# Computational notebook: a nanobody against a DUF6894 domain-containing protein

The target was a DUF6894 domain-containing protein from *Bradyrhizobium*, and the binder was a nanobody.

Target sequence: MGRYFFDVIADGELTTDEEGMILPDMASVRREVSLSLADLARDTVRREGCPRLAISVRNEDGPICEAVFQWGLETKH

Starting nanobody: QVQLQESGGGLVQAGGSLRLSCAASGSVSSLHRSGWYRQAPGKQREFVAISIGNFTDEAGSVKGRFTISRDNAKNTVYLQMNSLEPEDTAVYYCNVIQLGEEYWGQGTQVTVSA

Co-folded model of the target and the binder:
Amino acid sequence: MGRYFFDVIADGELTTDEEGMILPDMASVRREVSLSLADLARDTVRREGCPRLAISVRNEDGPICEAVFQWGLETKH
Amino acid sequence: QVQLQESGGGLVQAGGSLRLSCAASGSVSSLHRSGWYRQAPGKQREFVAISIGNFTDEAGSVKGRFTISRDNAKNTVYLQMNSLEPEDTAVYYCNVIQLGEEYWGQGTQVTVSA
Repeated sequence: MGRYFFDVIADGELTTDEEGMILPDMASVRREVSLSLADLARDTVRREGCPRLAISVRNEDGPICEAVFQWGLETKH
Repeated sequence: QVQLQESGGGLVQAGGSLRLSCAASGSVSSLHRSGWYRQAPGKQREFVAISIGNFTDEAGSVKGRFTISRDNAKNTVYLQMNSLEPEDTAVYYCNVIQLGEEYWGQGTQVTVSA
């Protein structure tokens, strides 16, 4: 059980999470960050122009993990 | 278990404003990941707004007009809707995701008359 902060990086801009949320274990943290990124990526992909999204998770002691979504579209020939 | 109840919908003339509320009750631990969606008759449910911590984003069709926010002390998520258009007519749903579980409200009707 601990407080975890979910900082969002989108369009090259960092939004720092000042509230955080209480989660019971690291499995819950990994699930939360992964699902949050998936939802955000779905909506951002619809609005073209943000090929990289990330959510960086930290606790009071510092960084823990980061989930990254990056996509690209290449025209062939 | 978390129960969500939307309120604040109703009939409004084009150009008007409404604020929707989504009150969470039960075993609420966090409103950290929440959102608003809407469904017009005969259409699929569509994204309106999302909140992840301090980060927020809104669908392009409502950007600049709608704003998601929350009041953690009241366990309530809000959607402020300004400059309403008839095309905004729909049932609006809030959701909250906590501990890997997704919760939805019953919806509140918003009707915008020309």

Every structure and every outcome below was computed; none was measured in an assay, so whether any of these designs really binds is unknown. Residues are numbered sequentially along each chain.

## 1. S30T with R33K

Binder with S30T and R33K, both in CDR1: predicted to be a hit comparable to the best design so far, which was still the starting nanobody. Neither edit was carried forward. The binder's S30 had packed against the target's M21, and T30 only grazed it. R33 had formed a salt bridge with D39, packed on L35 and S36, and hydrogen-bonded to the backbone of L35. K33 paired with both E32 and D39 and made a hydrogen bond to S36. Lysine keeps arginine's positive charge, which probably explains why it still suited this acidic patch.

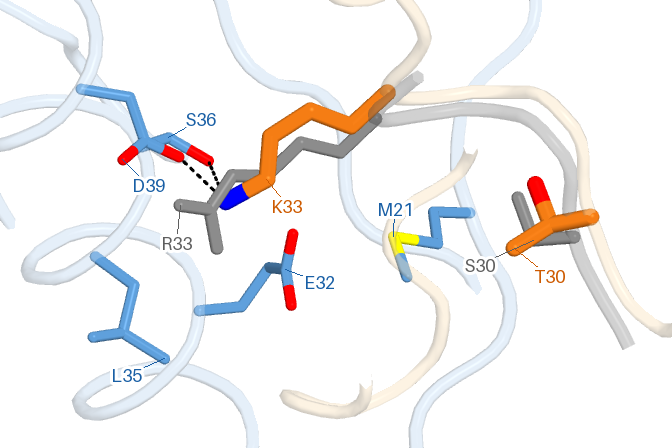
Close-up of S30T and R33K, with the old side chains in gray, the new ones in orange and target residues M21, E32, L35, S36 and D39 in blue. In every panel, a dashed line is a polar contact in that particular model; the discussion ignores those that don't recur across predictions.

## 2. R33N

Variant R33N, scored against the target: no predicted change in affinity, and the best design so far kept its arginine. The uncharged N33 gave up the salt bridge with D39 and the packing on L35 and S36, and hydrogen-bonded to E32 and S36 instead. Around it, the binder's Y37 picked up a hydrogen bond to D39 and H32 packed on E19, while N54 stopped packing on D17. Asparagine is polar enough to satisfy polar neighbors, which may be why the lost charge cost so little in the prediction.

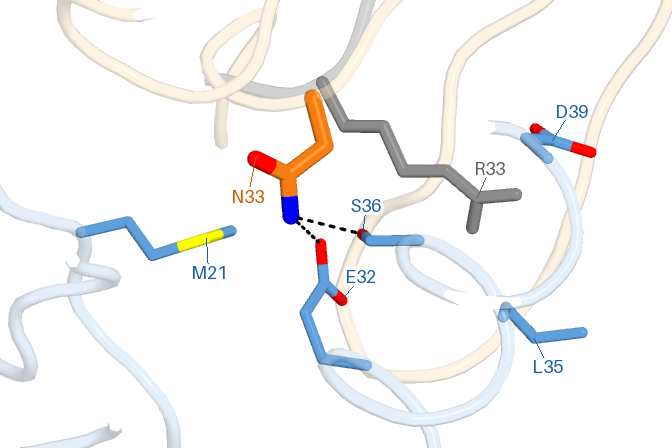
Close-up of R33N beside target residues M21, E32, L35, S36 and D39.

## 3. I52T

For the I52T variant, the predicted strength of binding shrank, so I52 stayed. This CDR2 residue had packed on the target's S36 and L40. T52 sat near V8, S36 and L40 but made only slight contact with each. Threonine is more polar than isoleucine, and it was probably a poorer match for the greasy side chains of V8 and L40.

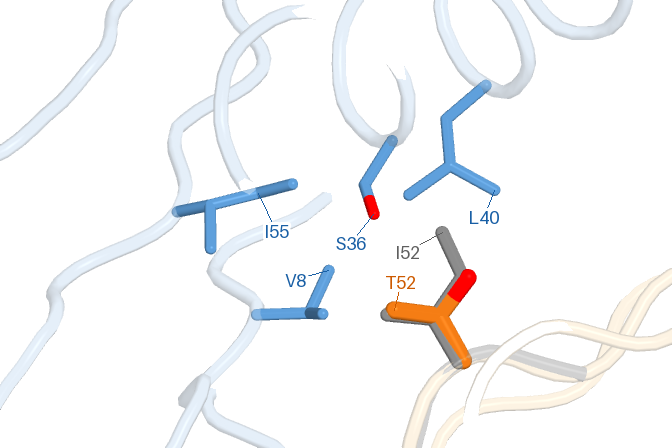
Close-up of I52T beside target residues V8, S36, L40 and I55.

## 4. H32N with R33Y

In our computational screen, the CDR1 pair H32N and R33Y was predicted to weaken binding, and the best design so far was unchanged. H32 had packed on F6, D17, G20 and M21 and hydrogen-bonded to D17, while R33 had held its salt bridge with D39. The model could not place the edited complex reliably, so there were no new contacts to compare. Tyrosine does lack arginine's positive charge, but R33N had lacked it too without a predicted penalty, so charge alone does not account for the result. Nor can the two edits be separated.

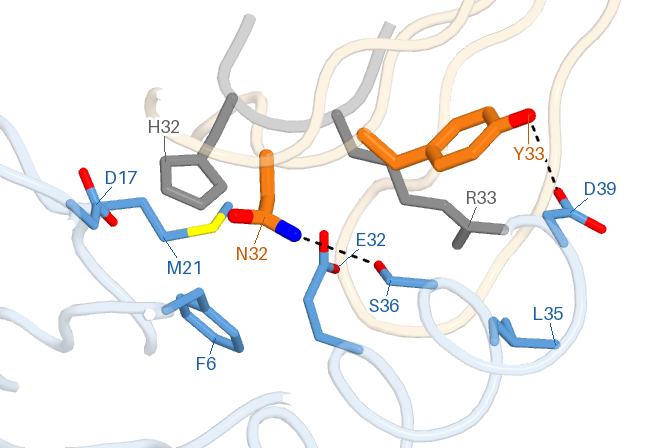
Close-up of H32N and R33Y beside target residues F6, D17, M21, E32, L35, S36 and D39.

## 5. I52V with N54I

Binder with I52V and N54I, both in CDR2: predicted to be a much weaker hit than the best design so far, and both edits were dropped. I52 had packed on S36 and L40. N54 had packed on D17 and hydrogen-bonded to the backbone of E18. No trustworthy arrangement emerged for the edited pair, so the contacts cannot show which change mattered more. One plausible factor is that N54I put an oily side chain, unable to hydrogen-bond, in a polar loop of the target.

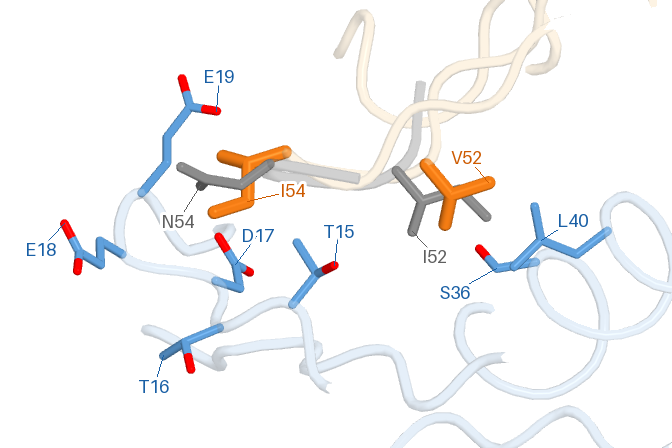
Close-up of I52V and N54I beside target residues T15, T16, D17, E18, E19, S36 and L40.

## 6. F55Y

Variant F55Y, scored against the target: no predicted change in affinity, and F55 was retained. This CDR2 side chain had packed on V8, A10, T15 and L40, and Y55 packed on the same four residues. Tyrosine is phenylalanine plus a hydroxyl, so the aromatic ring was preserved, which probably explains the tie. The hydroxyl gained no listed partner on the target.

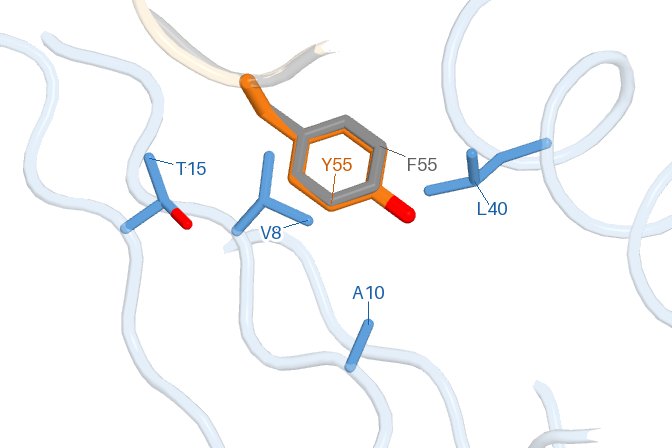
Close-up of F55Y beside target residues V8, A10, T15 and L40.

## 7. I50T

For the I50T variant, the predicted strength of binding persisted, and the best design so far kept I50. This CDR2 residue had made only marginal contact with D39, L40 and D43, and T50 kept just a light touch on L40. Nearby, Y37 gained a hydrogen bond to D43, and I52 packed on V8 rather than S36, while N54 no longer packed on D17. With so little contact at the outset, position 50 probably had little to lose.

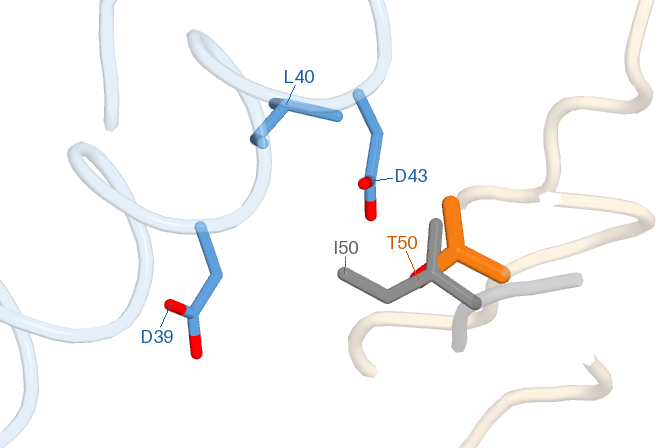
Close-up of I50T beside target residues D39, L40 and D43.

## 8. L99T

In our computational screen, L99T was predicted to leave binding unchanged, so L99 remained for the time being. In CDR3, L99 had packed on the target's P24. T99 gave that up, and its backbone hydrogen-bonded to E32. The binder's I97 began packing on L35 and I52 on V8, but N54 lost its contacts with D17 and the backbone of E18. These gains and losses may roughly have offset one another.

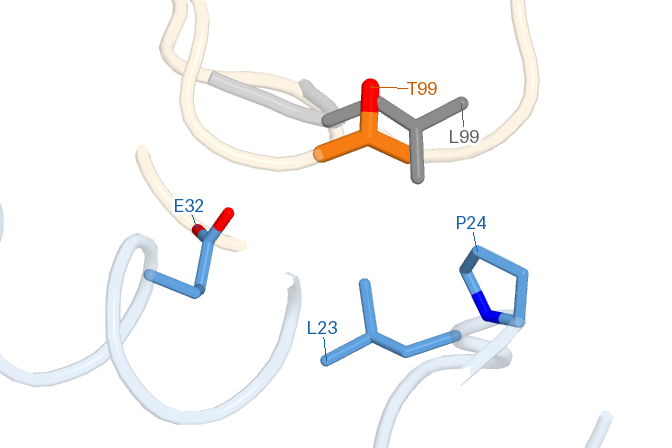
Close-up of L99T beside target residues L23, P24 and E32.

## 9. E102R

Binder with E102R, in CDR3: predicted to be a stronger hit than the best design so far, and the edit was carried forward. E102 had made no steady contact with the target. R102 formed a salt bridge with D39, although it also came near R42, which carries the same charge. Y37 gained a hydrogen bond to D43, and I52 packed on V8. The likely reason is the charge reversal: a positive side chain attracts the acidic D39, where a negative one would repel it.

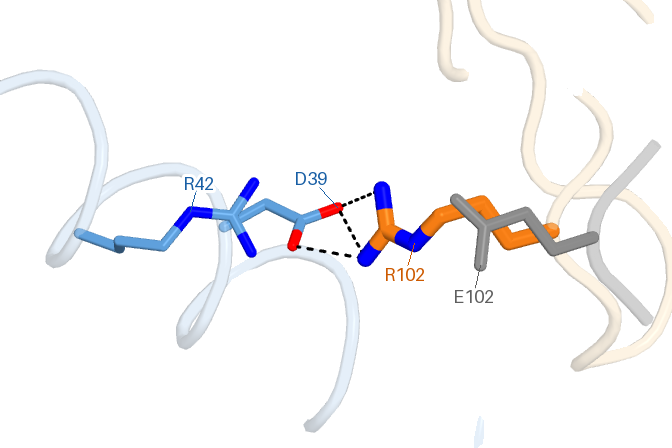
Close-up of E102R beside target residues D39 and R42.

## 10. F55M with G100E

Variant F55M and G100E, scored against the target: a large predicted loss in affinity, and the best design so far, now carrying R102, stood. M55 kept its packing on V8, T15 and L40 but lost A10. In CDR3, G100 had only brushed R31, E32 and L35, while E100 formed a salt bridge with R31 and packed on L35. Elsewhere, H32 lost its packing on D17 and G20. The new salt bridge makes the size of the drop hard to explain from contacts, and the two edits were not tested apart.

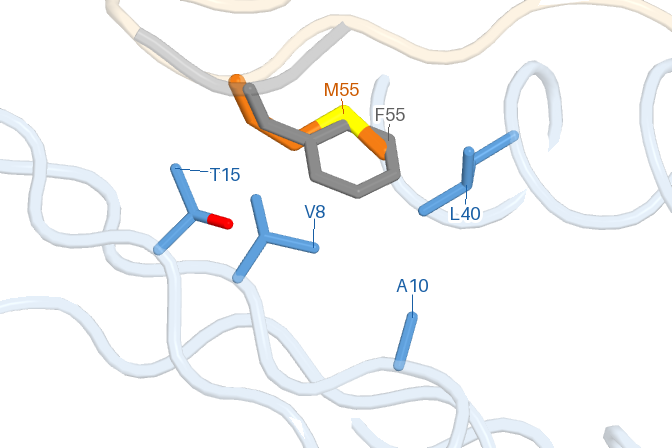
Close-up of F55M beside target residues V8, A10, T15 and L40.

## 11. I52W

For the I52W variant, the predicted strength of binding shrank, and I52 stayed in the best design so far. I52 had by then packed on V8, S36 and L40. W52 held on to S36 and L40 but lost V8. Around it, I50 stopped packing on D39, and N54 moved its hydrogen bond from the backbone of E18 to that of T16. Tryptophan is much larger than isoleucine, and its bulk may have disturbed the fit here.

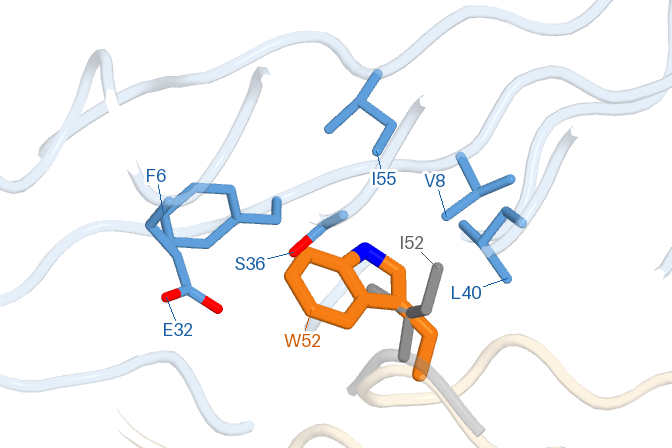
Close-up of I52W beside target residues F6, V8, E32, S36, L40 and I55.

## 12. S30N with L99A

In our computational screen, S30N in CDR1 and L99A in CDR3 were together predicted to strengthen binding, and both were carried forward. S30 had packed on M21, whereas N30 hydrogen-bonded to the backbone of G20. L99 had only skimmed L23, R31 and E32. At A99 the backbone hydrogen-bonded to E32, as did the backbone of the neighboring G100, and I97 packed on E32. Asparagine's amide can hydrogen-bond where the target exposes backbone, which may have helped, but this trial alone could not divide the credit.

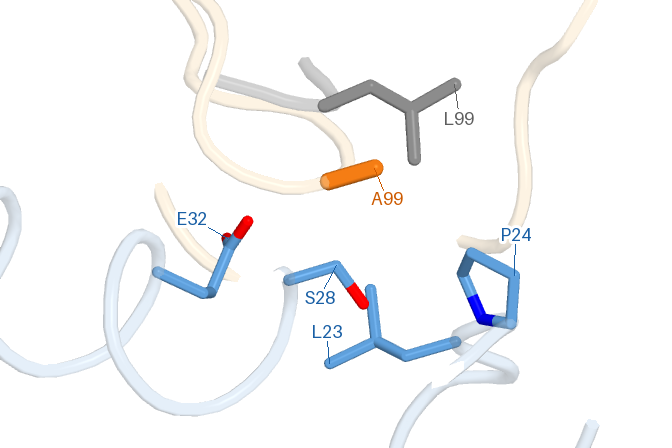
Close-up of L99A beside target residues L23, P24, S28 and E32.

## 13. H32N with R33N

Binder with H32N and R33N, neighbors in CDR1: predicted to be a stronger hit than the best design so far, and both edits were carried forward. N32 kept H32's packing on F6 and M21 and added a hydrogen bond to E32. N33 exchanged the arginine's salt bridge with D39 for hydrogen bonds to D39 and S36, still packing on S36. N30 also came to pack on M21, and Y37 hydrogen-bonded to R42. Small polar side chains appear to have been enough for this polar stretch, though the gain belongs to the pair.

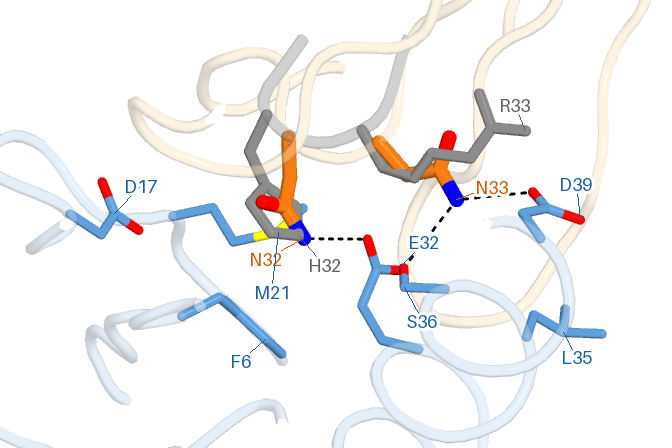
Close-up of H32N and R33N beside target residues F6, D17, M21, E32, L35, S36 and D39.

## 14. Q98E

Variant Q98E, scored against the target: a predicted loss in affinity, so Q98 was kept. This CDR3 residue had made light contact with M21 and E32, and E98 did little more, adding a slight touch on I22. The larger changes were in CDR1, where N32 lost its packing on F6 and traded its hydrogen bond to E32 for one to D17. Glutamate brought a negative charge close to the target's own E32, and repulsion between them is a likely cause.

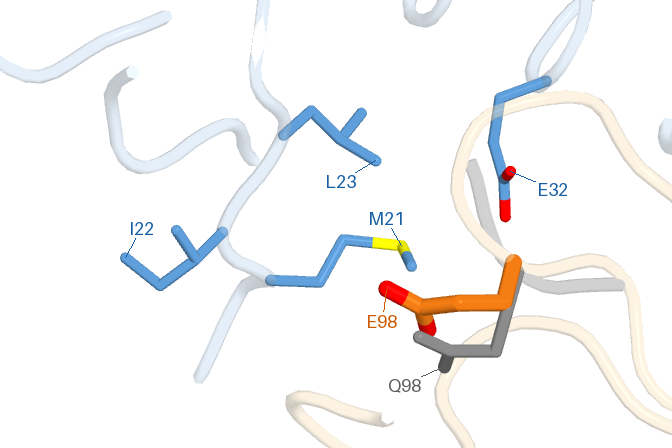
Close-up of Q98E beside target residues M21, I22, L23 and E32.

## 15. G53Y with I97Y

For the variant with G53Y in CDR2 and I97Y in CDR3, the predicted strength of binding shrank greatly, and neither edit was kept. G53 had barely met F6 and D17. Y53 packed on F6, E32, S36 and I55 and hydrogen-bonded to E32 and S36. I97 had packed on E32 and L35, while Y97 packed on D39 instead. The binder also shifted on the target, and S29 and N30 lost their hydrogen bonds to the backbones of I22 and G20. Two bulky rings may have forced that shift, but their effects cannot be told apart.

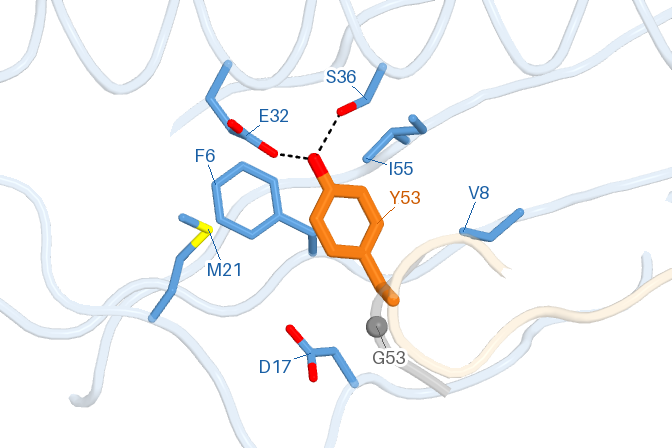
Close-up of G53Y beside target residues F6, V8, D17, M21, E32, S36 and I55.

## 16. N30S

In our computational screen, N30S, which restored the original CDR1 residue, was predicted to weaken binding, so N30 stayed. S30 still packed on M21 but lost the hydrogen bond to the backbone of G20. S29 stopped packing on I22, and the framework residue R70 lost its salt bridge with E19. Serine is shorter than asparagine and probably could not replace its contact with G20.

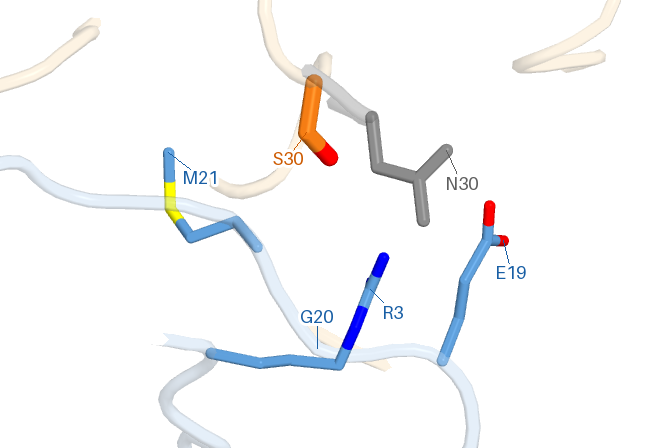
Close-up of N30S beside target residues R3, E19, G20 and M21.

## The final design

The overall best was the design from trial 13, carrying S30N, H32N, R33N, L99A and E102R. It was predicted to bind far better than the starting nanobody.

Final nanobody: QVQLQESGGGLVQAGGSLRLSCAASGSVSNLNNSGWYRQAPGKQREFVAISIGNFTDEAGSVKGRFTISRDNAKNTVYLQMNSLEPEDTAVYYCNVIQAGERYWGQGTQVTVSA

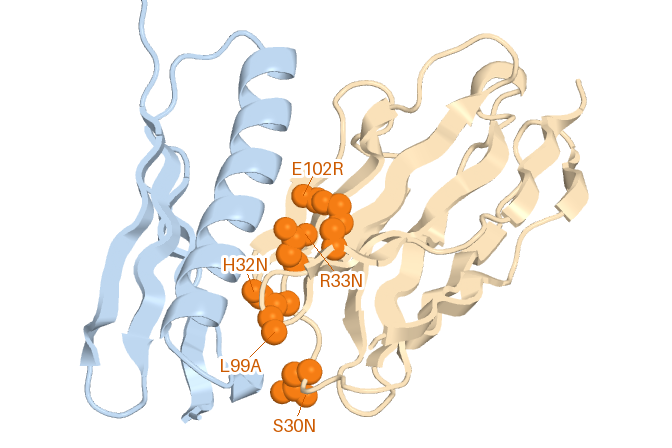
The whole final complex, with the target in pale blue, the binder in pale orange and the side chains that differ from the start shown as orange spheres.

## What this target wants from a binder

The predictions favor a greasy anchor in CDR2, a small polar CDR1 and a positive charge in CDR3.

In CDR2, I52 faces the target's V8, S36, L40 and I55. Threonine and tryptophan each looked worse there, and valine did too, though only alongside N54I. A mid-sized, branched, greasy side chain is the safest choice. Position 55 wants an aromatic ring against V8, A10, T15 and L40: phenylalanine and tyrosine ranked alike, while methionine was tried only with G100E, in a pair that fell sharply. Position 50 tolerated threonine.

In CDR1, asparagine at 30 has the clearest support, since returning it to serine lost the contact with the backbone of G20 and predicted affinity. Position 33 tolerated lysine, alongside S30T, and asparagine. Asparagine at 32 and 33 together was favored once R102 was in place, but position 32 was never tested alone.

In CDR3, arginine at 102 is favored for its salt bridge with D39. Position 99 tolerated threonine, and alanine there was part of a favorable pair, so a large greasy side chain seems unnecessary.

The predictions advise against adding negative charge at position 98, close to E32. They also give reason for caution with bulky residues at 53 and 97 and with a glutamate at 100, though those edits were tried only in pairs. The framework contacts of R70 and N72 with E19, and the salt bridge between D57 and R47, were present in the final model but never tested by an edit.